Q: The target is a nuclear transport factor 2 family protein from Mycobacteriaceae, with this sequence: MGTSEELIALEQRGWEALATSGEAAADFYRHVLDDDIAMVFPGGMSIFDRDAVIASMGGDAWSSFELSDIHVLVPVPDVGIVTYRSTSQRGDQPTYVALVTSVYTRRGNAWRLTLHQQTAA

The starting binder is a nanobody, numbered sequentially along its chain: DVQLVESGGGLVQPGGSLRLSCAASGFNLGSYVLGWFRQAPGKEREFIGAILWSDGSPYYAVSEKGRFTISRDNSKNTLYLQMNSLRPEDTAVYYCAAGRLFATPLLSAEFYDYWGQGTLVTVSS

Structure prediction before any mutation:
Amino acid sequence: MGTSEELIALEQRGWEALATSGEAAADFYRHVLDDDIAMVFPGGMSIFDRDAVIASMGGDAWSSFELSDIHVLVPVPDVGIVTYRSTSQRGDQPTYVALVTSVYTRRGNAWRLTLHQQTAA
Amino acid sequence: DVQLVESGGGLVQPGGSLRLSCAASGFNLGSYVLGWFRQAPGKEREFIGAILWSDGSPYYAVSEKGRFTISRDNSKNTLYLQMNSLRPEDTAVYYCAAGRLFATPLLSAEFYDYWGQGTLVTVSS
């Protein structure tokens, strides 16, 4: 599996975990998050505490999601950048559309999520 | 099952201070972002700010000018809004709300899952 395909698969698995349960999401990101991270959400919430992010994965799963317009950049061999549009819905809430950037860093044989940013569309 | 209850609203003179509380019950608060909104008559709900409960980090609306401070007491499951230098335009019903990190664009009220009934703050002479 090439680097681009591997990174897309990792991002997809994260959204699948979010669509399964808060416990599944927490377990996935506990394994995938880098030691030093930045999570940037709409409204100015930037979180740098790895444990706070994992603790905050609770709640109801997404009812559906779709990732589209996916692009991968590999500026150096150990850094991969995935950008895409996410469309998701949970319960009776309006559809949430975001433009997403995720940055992965290779640590040995594994890719670790270093930065995740959502911009609400 | 889950409940948010605001308190501490009332009548205050311009330049005064007021501290609002939001007591939470039935929650695993560590999984939530808790926020404050306000709604003046005839206006849409306006985001004031929010706190990531797990580490206590507060986040404020860009328009916030530092008169308001959000904090929490983890042992009492209570969110606070300290309001200083109050002005007549701060007159509104103040609401607390809870939403999830990956599911809540902070500014957008429609993505918060739980709401209190609100507490009225009136600032006038």

A: All structures and binding outcomes here are computed predictions, not measurements.

Q: What does Y112L do in the binder's CDR3?

A: Predicted affinity is far lower than for the starting design, our reference. Binder Tyr112 only grazes target Gln93, yet with leucine the nanobody cannot be placed reliably. So faint a contact doesn't explain the loss; perhaps the ring supports the loop's shape.

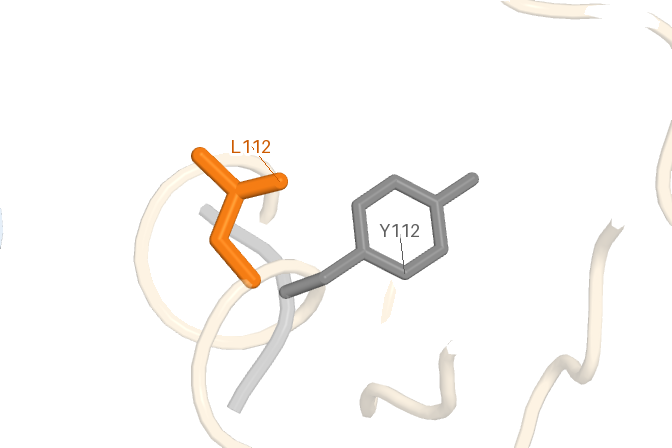
Y112L laid onto the earlier design's pose, with the old side chain gray, the new one orange, and no target residue (otherwise blue) near enough to draw. These views use one predicted model apiece and draw its polar contacts as dashes; only those that persist from model to model count as bonds in the text.

Q: And F102L+E110D+F111A, all in CDR3?

A: Predicted binding is sharply reduced, and no dependable complex emerges. In the reference, binder Phe102 nestles among target Leu18, Met39, Phe41, Met57 and His116, a largely hydrophobic pocket. Binder Glu110 and Phe111 lie against target Pro94, with Phe111 also meeting Tyr96. Each mutation shrinks a side chain and may cost packing, but their effects cannot be separated.

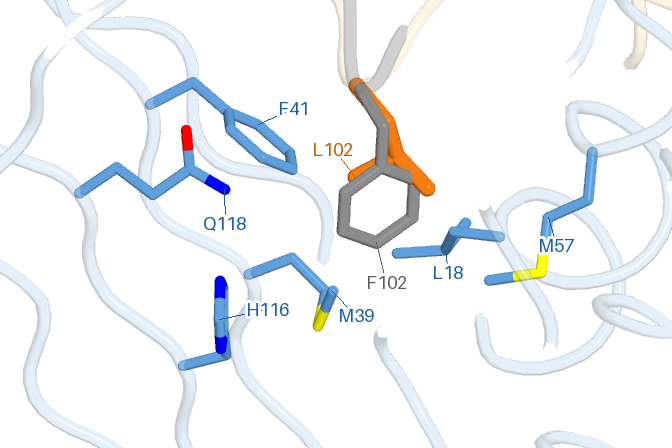
F102L among target Leu18, Met39, Phe41, Met57 and His116.

Q: How does G30T+L52T+D55V fare, across CDR1 and CDR2?

A: It underperforms in silico, and its placement is uncertain. Valine removes the charge of binder Asp55 near target Asp49, which sounds useful. But threonine is smaller and more polar than binder Leu52, which rests on target Ile47, and less flexible than binder Gly30, which skims target Ala55 and Ser56. Any of the three could be responsible.

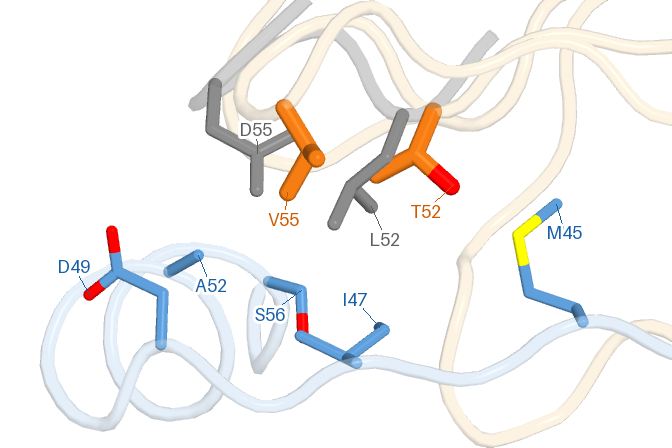
L52T and D55V near target Ile47, Asp49 and Ala52.

Q: What about Y59N+R100D+F111Q?

A: By the model, this design is much less likely to bind, and it finds no convincing position. In the reference, CDR2's Tyr59 covers target Gly44 and Met45 and hydrogen-bonds to the Ser46 backbone, while binder Arg100 forms a salt bridge with target Asp60. Aspartate could turn that attraction into repulsion, though two interface rings disappear at the same time.

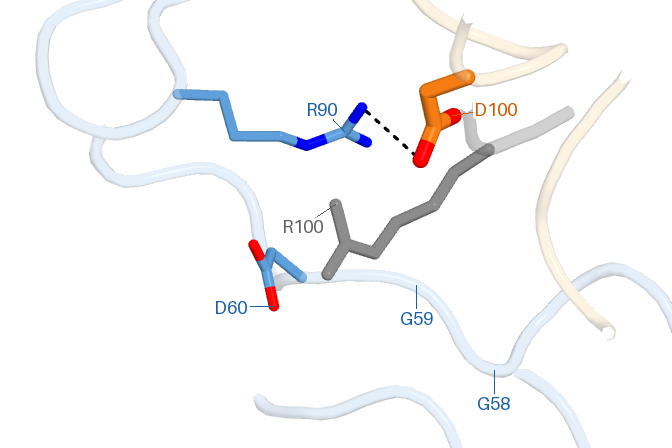
R100D with target Gly58, Gly59, Asp60 and Arg90.

Q: What happens with T104G in CDR3?

A: Predicted affinity is much higher, and this becomes the reference. Binder Thr104 has no lasting target contact, and glycine only brushes target Trp62 and Tyr96. Elsewhere, binder Ser31 gains a hydrogen bond to the target Ala55 backbone, and binder Asp55 is no longer close to target Asp49. Glycine's freedom may let the loop settle more comfortably, since its own contacts explain little.

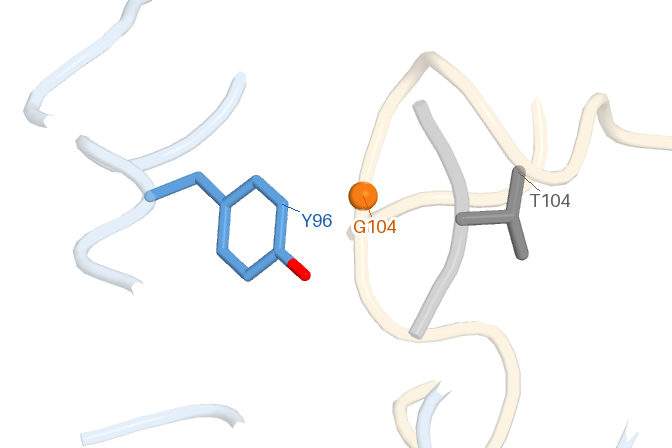
T104G beside target Tyr96.

Q: And L106I, further along that loop?

A: It underperforms badly in silico. Binder Leu106 leans on target Met45; isoleucine keeps that contact and adds target Gly43 and a backbone hydrogen bond with Pro42. However, binder Leu101 leaves target Met45, and binder Ser31 and Phe111 lose hydrogen bonds. Branching next to the backbone may disturb the loop more than the local gains can repay.

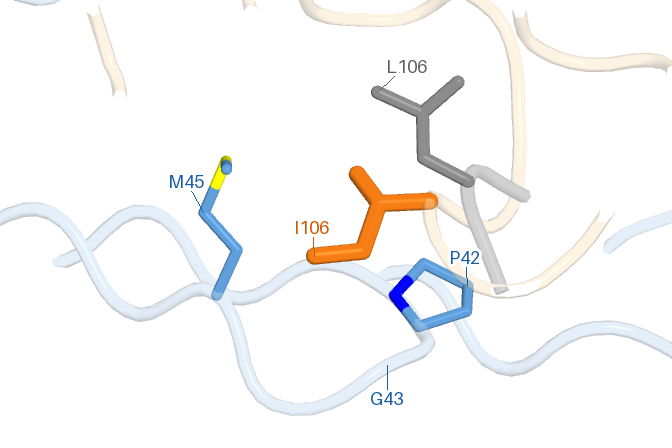
L106I with target Pro42, Gly43 and Met45.

Q: What comes of P105N?

A: Predicted binding is improved, so it joins T104G in the reference. Like proline, this CDR3 asparagine sits against target Pro42 and Tyr96, but it also reaches Ala120, and binder Leu107 now meets target Pro42. Opening proline's ring plausibly allows a closer fit.

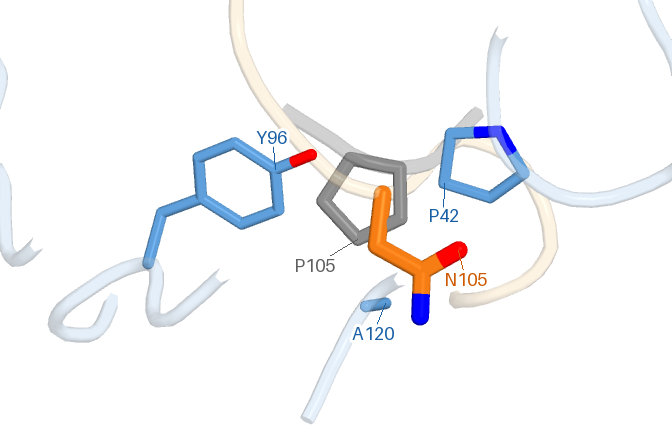
P105N among target Pro42, Tyr96 and Ala120.

Q: How about L107Y, also in CDR3?

A: Predicted affinity drops a long way. Binder Leu107 contacts target Pro42 and Gly43, whereas tyrosine keeps only Gly43. The nanobody shifts, and its Asn105 loses target Tyr96. The longer aromatic side chain may be too bulky for this turn of the target.

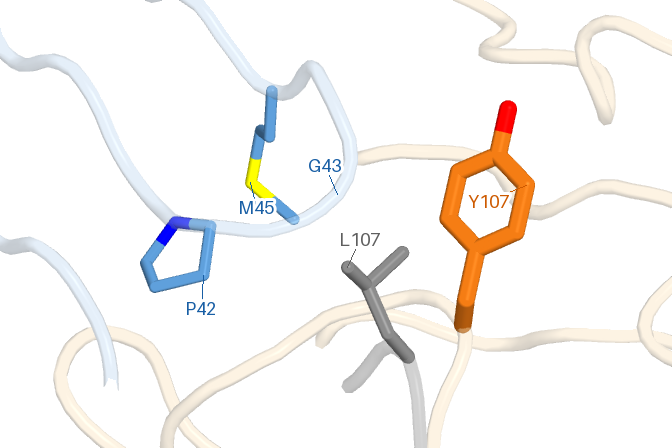
L107Y beside target Pro42, Gly43 and Met45.

Q: What does S54G+A103R+F111L give?

A: A design far less likely to bind, by the model, with no trustworthy arrangement. In the reference, binder Ser54 lightly meets target Ala52, and binder Ala103 skims target Trp62, Arg90 and Gln93. Arginine could bring crowding or repulsion from Arg90, while leucine removes binder Phe111's ring from target Pro94 and Tyr96. No single cause is isolated.

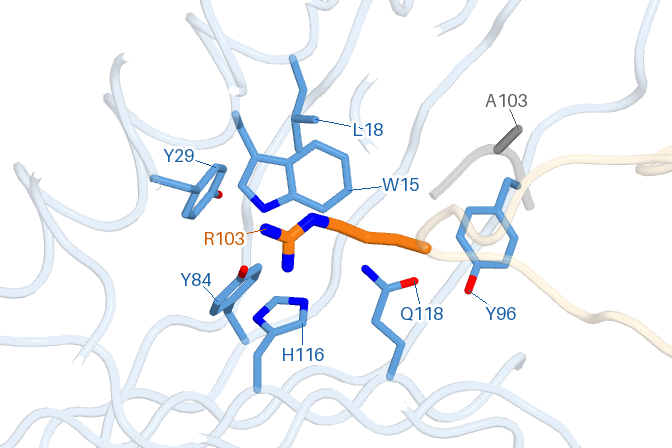
A103R laid onto the earlier design's pose, near target Trp15, Leu18, Tyr29, Tyr84 and Tyr96.

Q: And L34M+E110R+F111Y?

A: Predicted binding is reduced. CDR1 position 34 makes no stable target contact either way, and binder Arg110 retains glutamate's contact with target Pro94. Binder Tyr111 adds a hydrogen bond to the target Thr95 backbone, but binder Phe47 and Leu101 lose target Met45. These mixed changes don't identify a culprit.

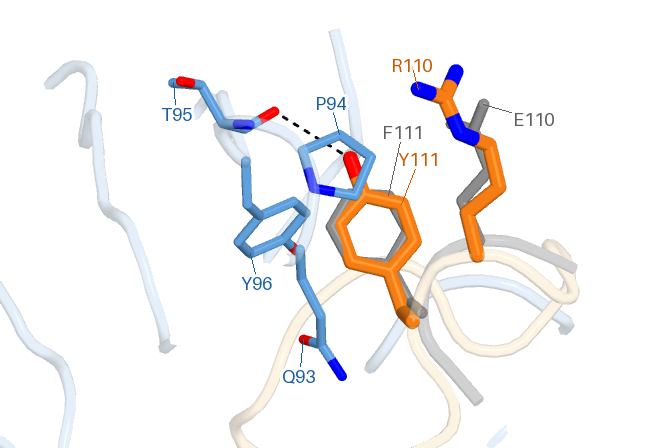
F111Y and E110R with target Gln93, Pro94, Thr95 and Tyr96.

Q: How does N105D+E110G+F111Y compare?

A: Its predicted affinity is much lower. Binder Asp105 keeps target Pro42 but loses Tyr96 and Ala120, binder Gly110 gives up target Pro94, and binder Tyr111 has no persistent partner as the nanobody moves. Placing a charge in a snug site and deleting a contacting side chain could both contribute.

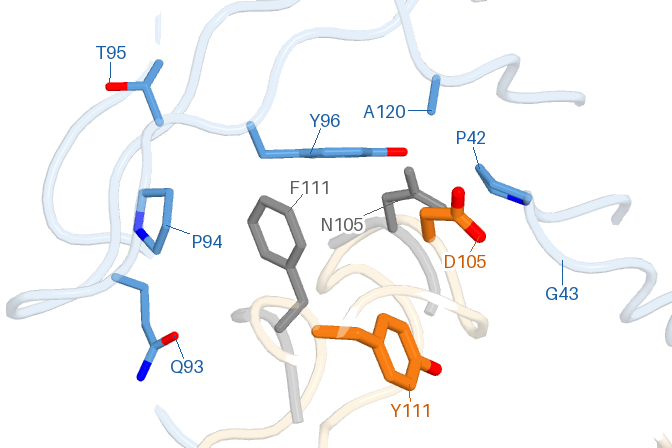
N105D and F111Y near target Pro42, Pro94, Tyr96 and Ala120.

Q: What about S57N+R100G+A103G, spanning CDR2 and CDR3?

A: It outperforms the reference in silico, and all three mutations carry forward. Binder position 57 stays off the interface. Gly100 gives up arginine's hydrogen bond to target Gly58, but binder Ser31 now bonds to that backbone, and binder Tyr32 lies over target Gly58 and Gly59. The backbone of binder Gly103 hydrogen-bonds to target Arg90. Removing bulk may let CDR1 approach, although the credit belongs to the combination.

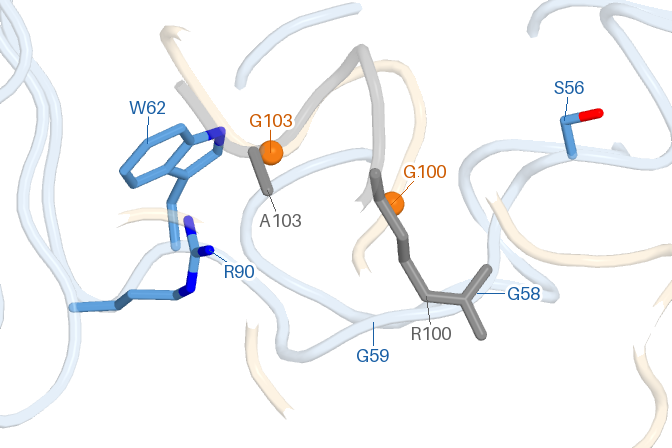
R100G and A103G with target Gly58, Gly59, Trp62 and Arg90.

Q: What does G103F do?

A: Predicted binding is essentially unchanged, so the reference stays. The hydrogen bond to target Arg90 gives way to one with Gln118, and the new ring sits among target Leu18, Tyr29, Met39, Phe41, Val53, Met57 and His116. That is largely the pocket binder Phe102 already fills in the reference, so this may be an exchange with no net gain.

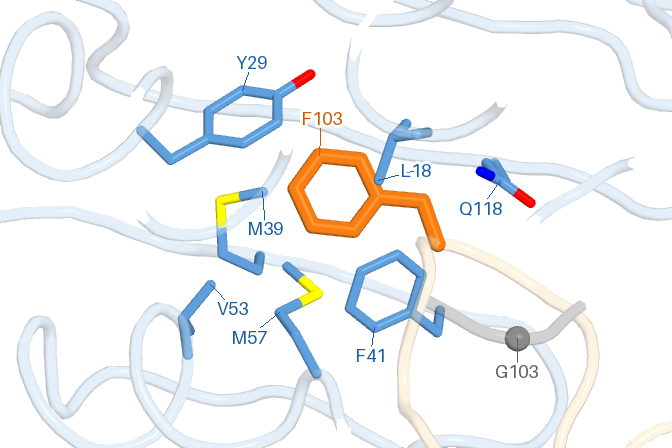
G103F, with the old binder laid onto the new pose, among target Leu18, Tyr29, Met39, Phe41 and Met57.

Q: And F111Y on its own?

A: The model finds it about as likely to bind, and phenylalanine is kept. Tyrosine preserves the contact with target Tyr96 and the backbone hydrogen bond to Arg90, trading Pro94 packing for a bond to the Thr95 backbone. Either ring seems acceptable here, which suggests the earlier designs containing F111Y suffer from their other mutations or their different background.

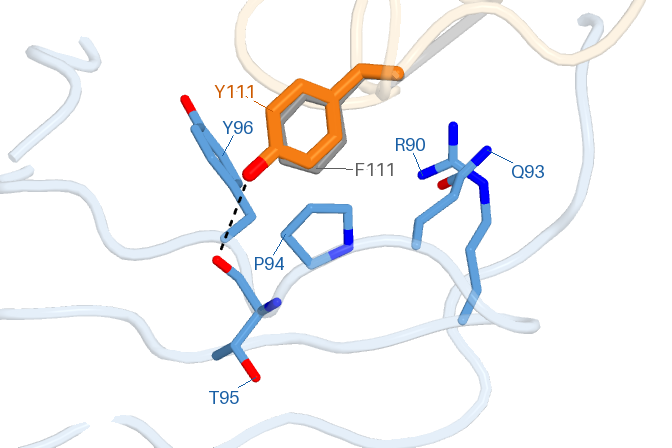
F111Y beside target Arg90, Pro94, Thr95 and Tyr96.

Q: How does L107E fare?

A: Predicted affinity holds roughly level, and the reference stands. Glutamate keeps target Gly43 and loses Pro42, while binder Leu101 gains contacts with target Met45, Val53 and Ser56. Tyrosine also loses Pro42, so that loss alone can't explain its penalty; a slim, flexible side chain may simply be easier to accommodate.

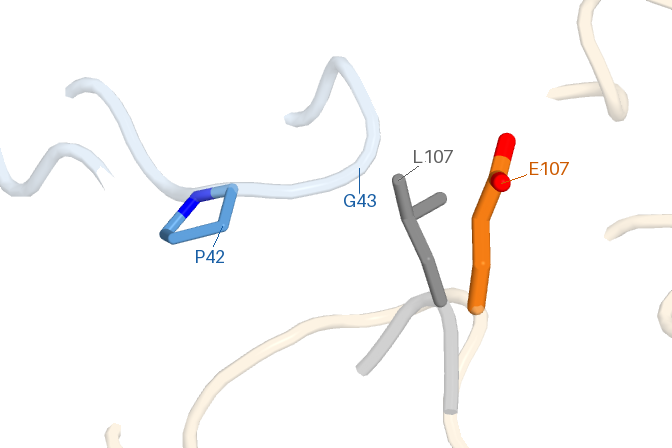
L107E next to target Pro42 and Gly43.

Q: What happens with L101W in CDR3?

A: Predicted binding is greatly reduced. Binder Leu101 fits against target Phe41, Ile47 and Ser56. Tryptophan keeps these and adds Met45, Val53 and a hydrogen bond to Ser56. Yet binder Ser31 loses its bonds to target Ala55 and Gly58, and binder Tyr32 leaves Gly58. The large ring may wedge CDR1 out of place despite its own richer contacts.

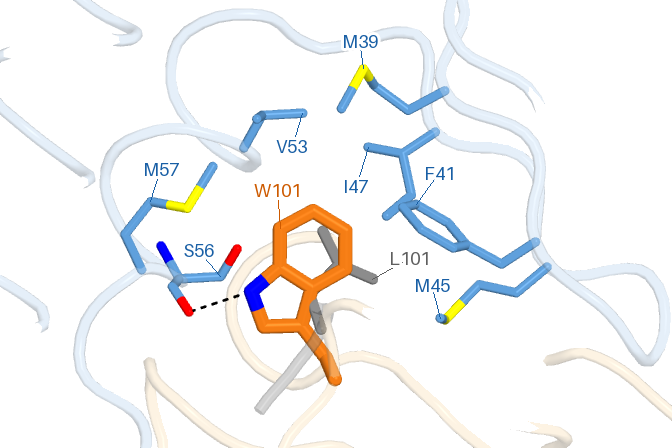
L101W among target Phe41, Met45, Ile47, Val53 and Ser56.

Q: And N105A?

A: It underperforms by a wide margin in silico. Alanine still meets target Pro42 and Tyr96 but falls short of Ala120, and binder Ser31 and Ser54 lose hydrogen bonds to target Ala55 and Ser56, respectively. Of the residues tried here, only asparagine reaches Ala120, so its length and neutral amide may both matter.

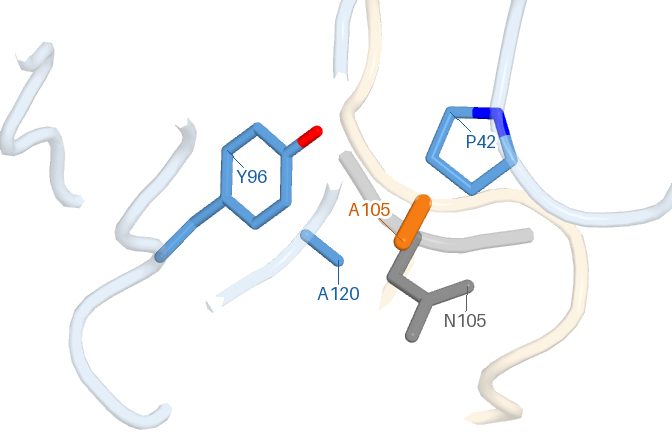
N105A with target Pro42, Tyr96 and Ala120.

Q: Which design is best overall?

A: The one carrying S57N+R100G+A103G+T104G+P105N, which has a confidently modelled interface and far higher predicted affinity than the start. Its sequence is: DVQLVESGGGLVQPGGSLRLSCAASGFNLGSYVLGWFRQAPGKEREFIGAILWSDGNPYYAVSEKGRFTISRDNSKNTLYLQMNSLRPEDTAVYYCAAGGLFGGNLLSAEFYDYWGQGTLVTVSS

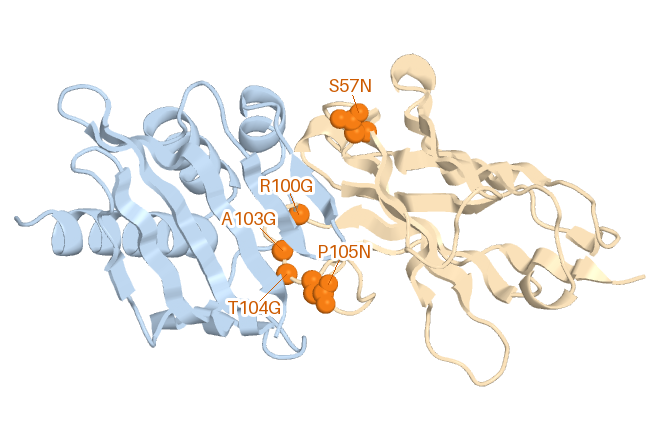
The whole final complex, with the target pale blue, the binder pale orange and the side chains that differ from the start as orange spheres.

Q: What does this target want from a binder?

A: The predictions favor a hydrophobic CDR3 core: Phe102 in the target pocket around Leu18, Met39, Phe41 and Met57, and a leucine-sized residue at 101 against target Phe41 and Ile47. Around it they favor glycine at binder position 104, glycines at 100 and 103 as part of a combination, and asparagine at 105 reaching target Ala120. Binder position 111 suits phenylalanine or tyrosine beside target Tyr96.

At the rim of the modelled interface, binder Ser31 and Tyr32 hold the target's Gly58 loop, binder Leu52 and Tyr59 cover target Ile47 and Met45, and binder Asp113 pairs with target Arg90.

In the binder, the predictions disfavor large rings at 101 and 107, isoleucine at 106, alanine at 105 and leucine in place of Tyr112. They favor a fit that keeps all three loops seated over extra contacts at any one position.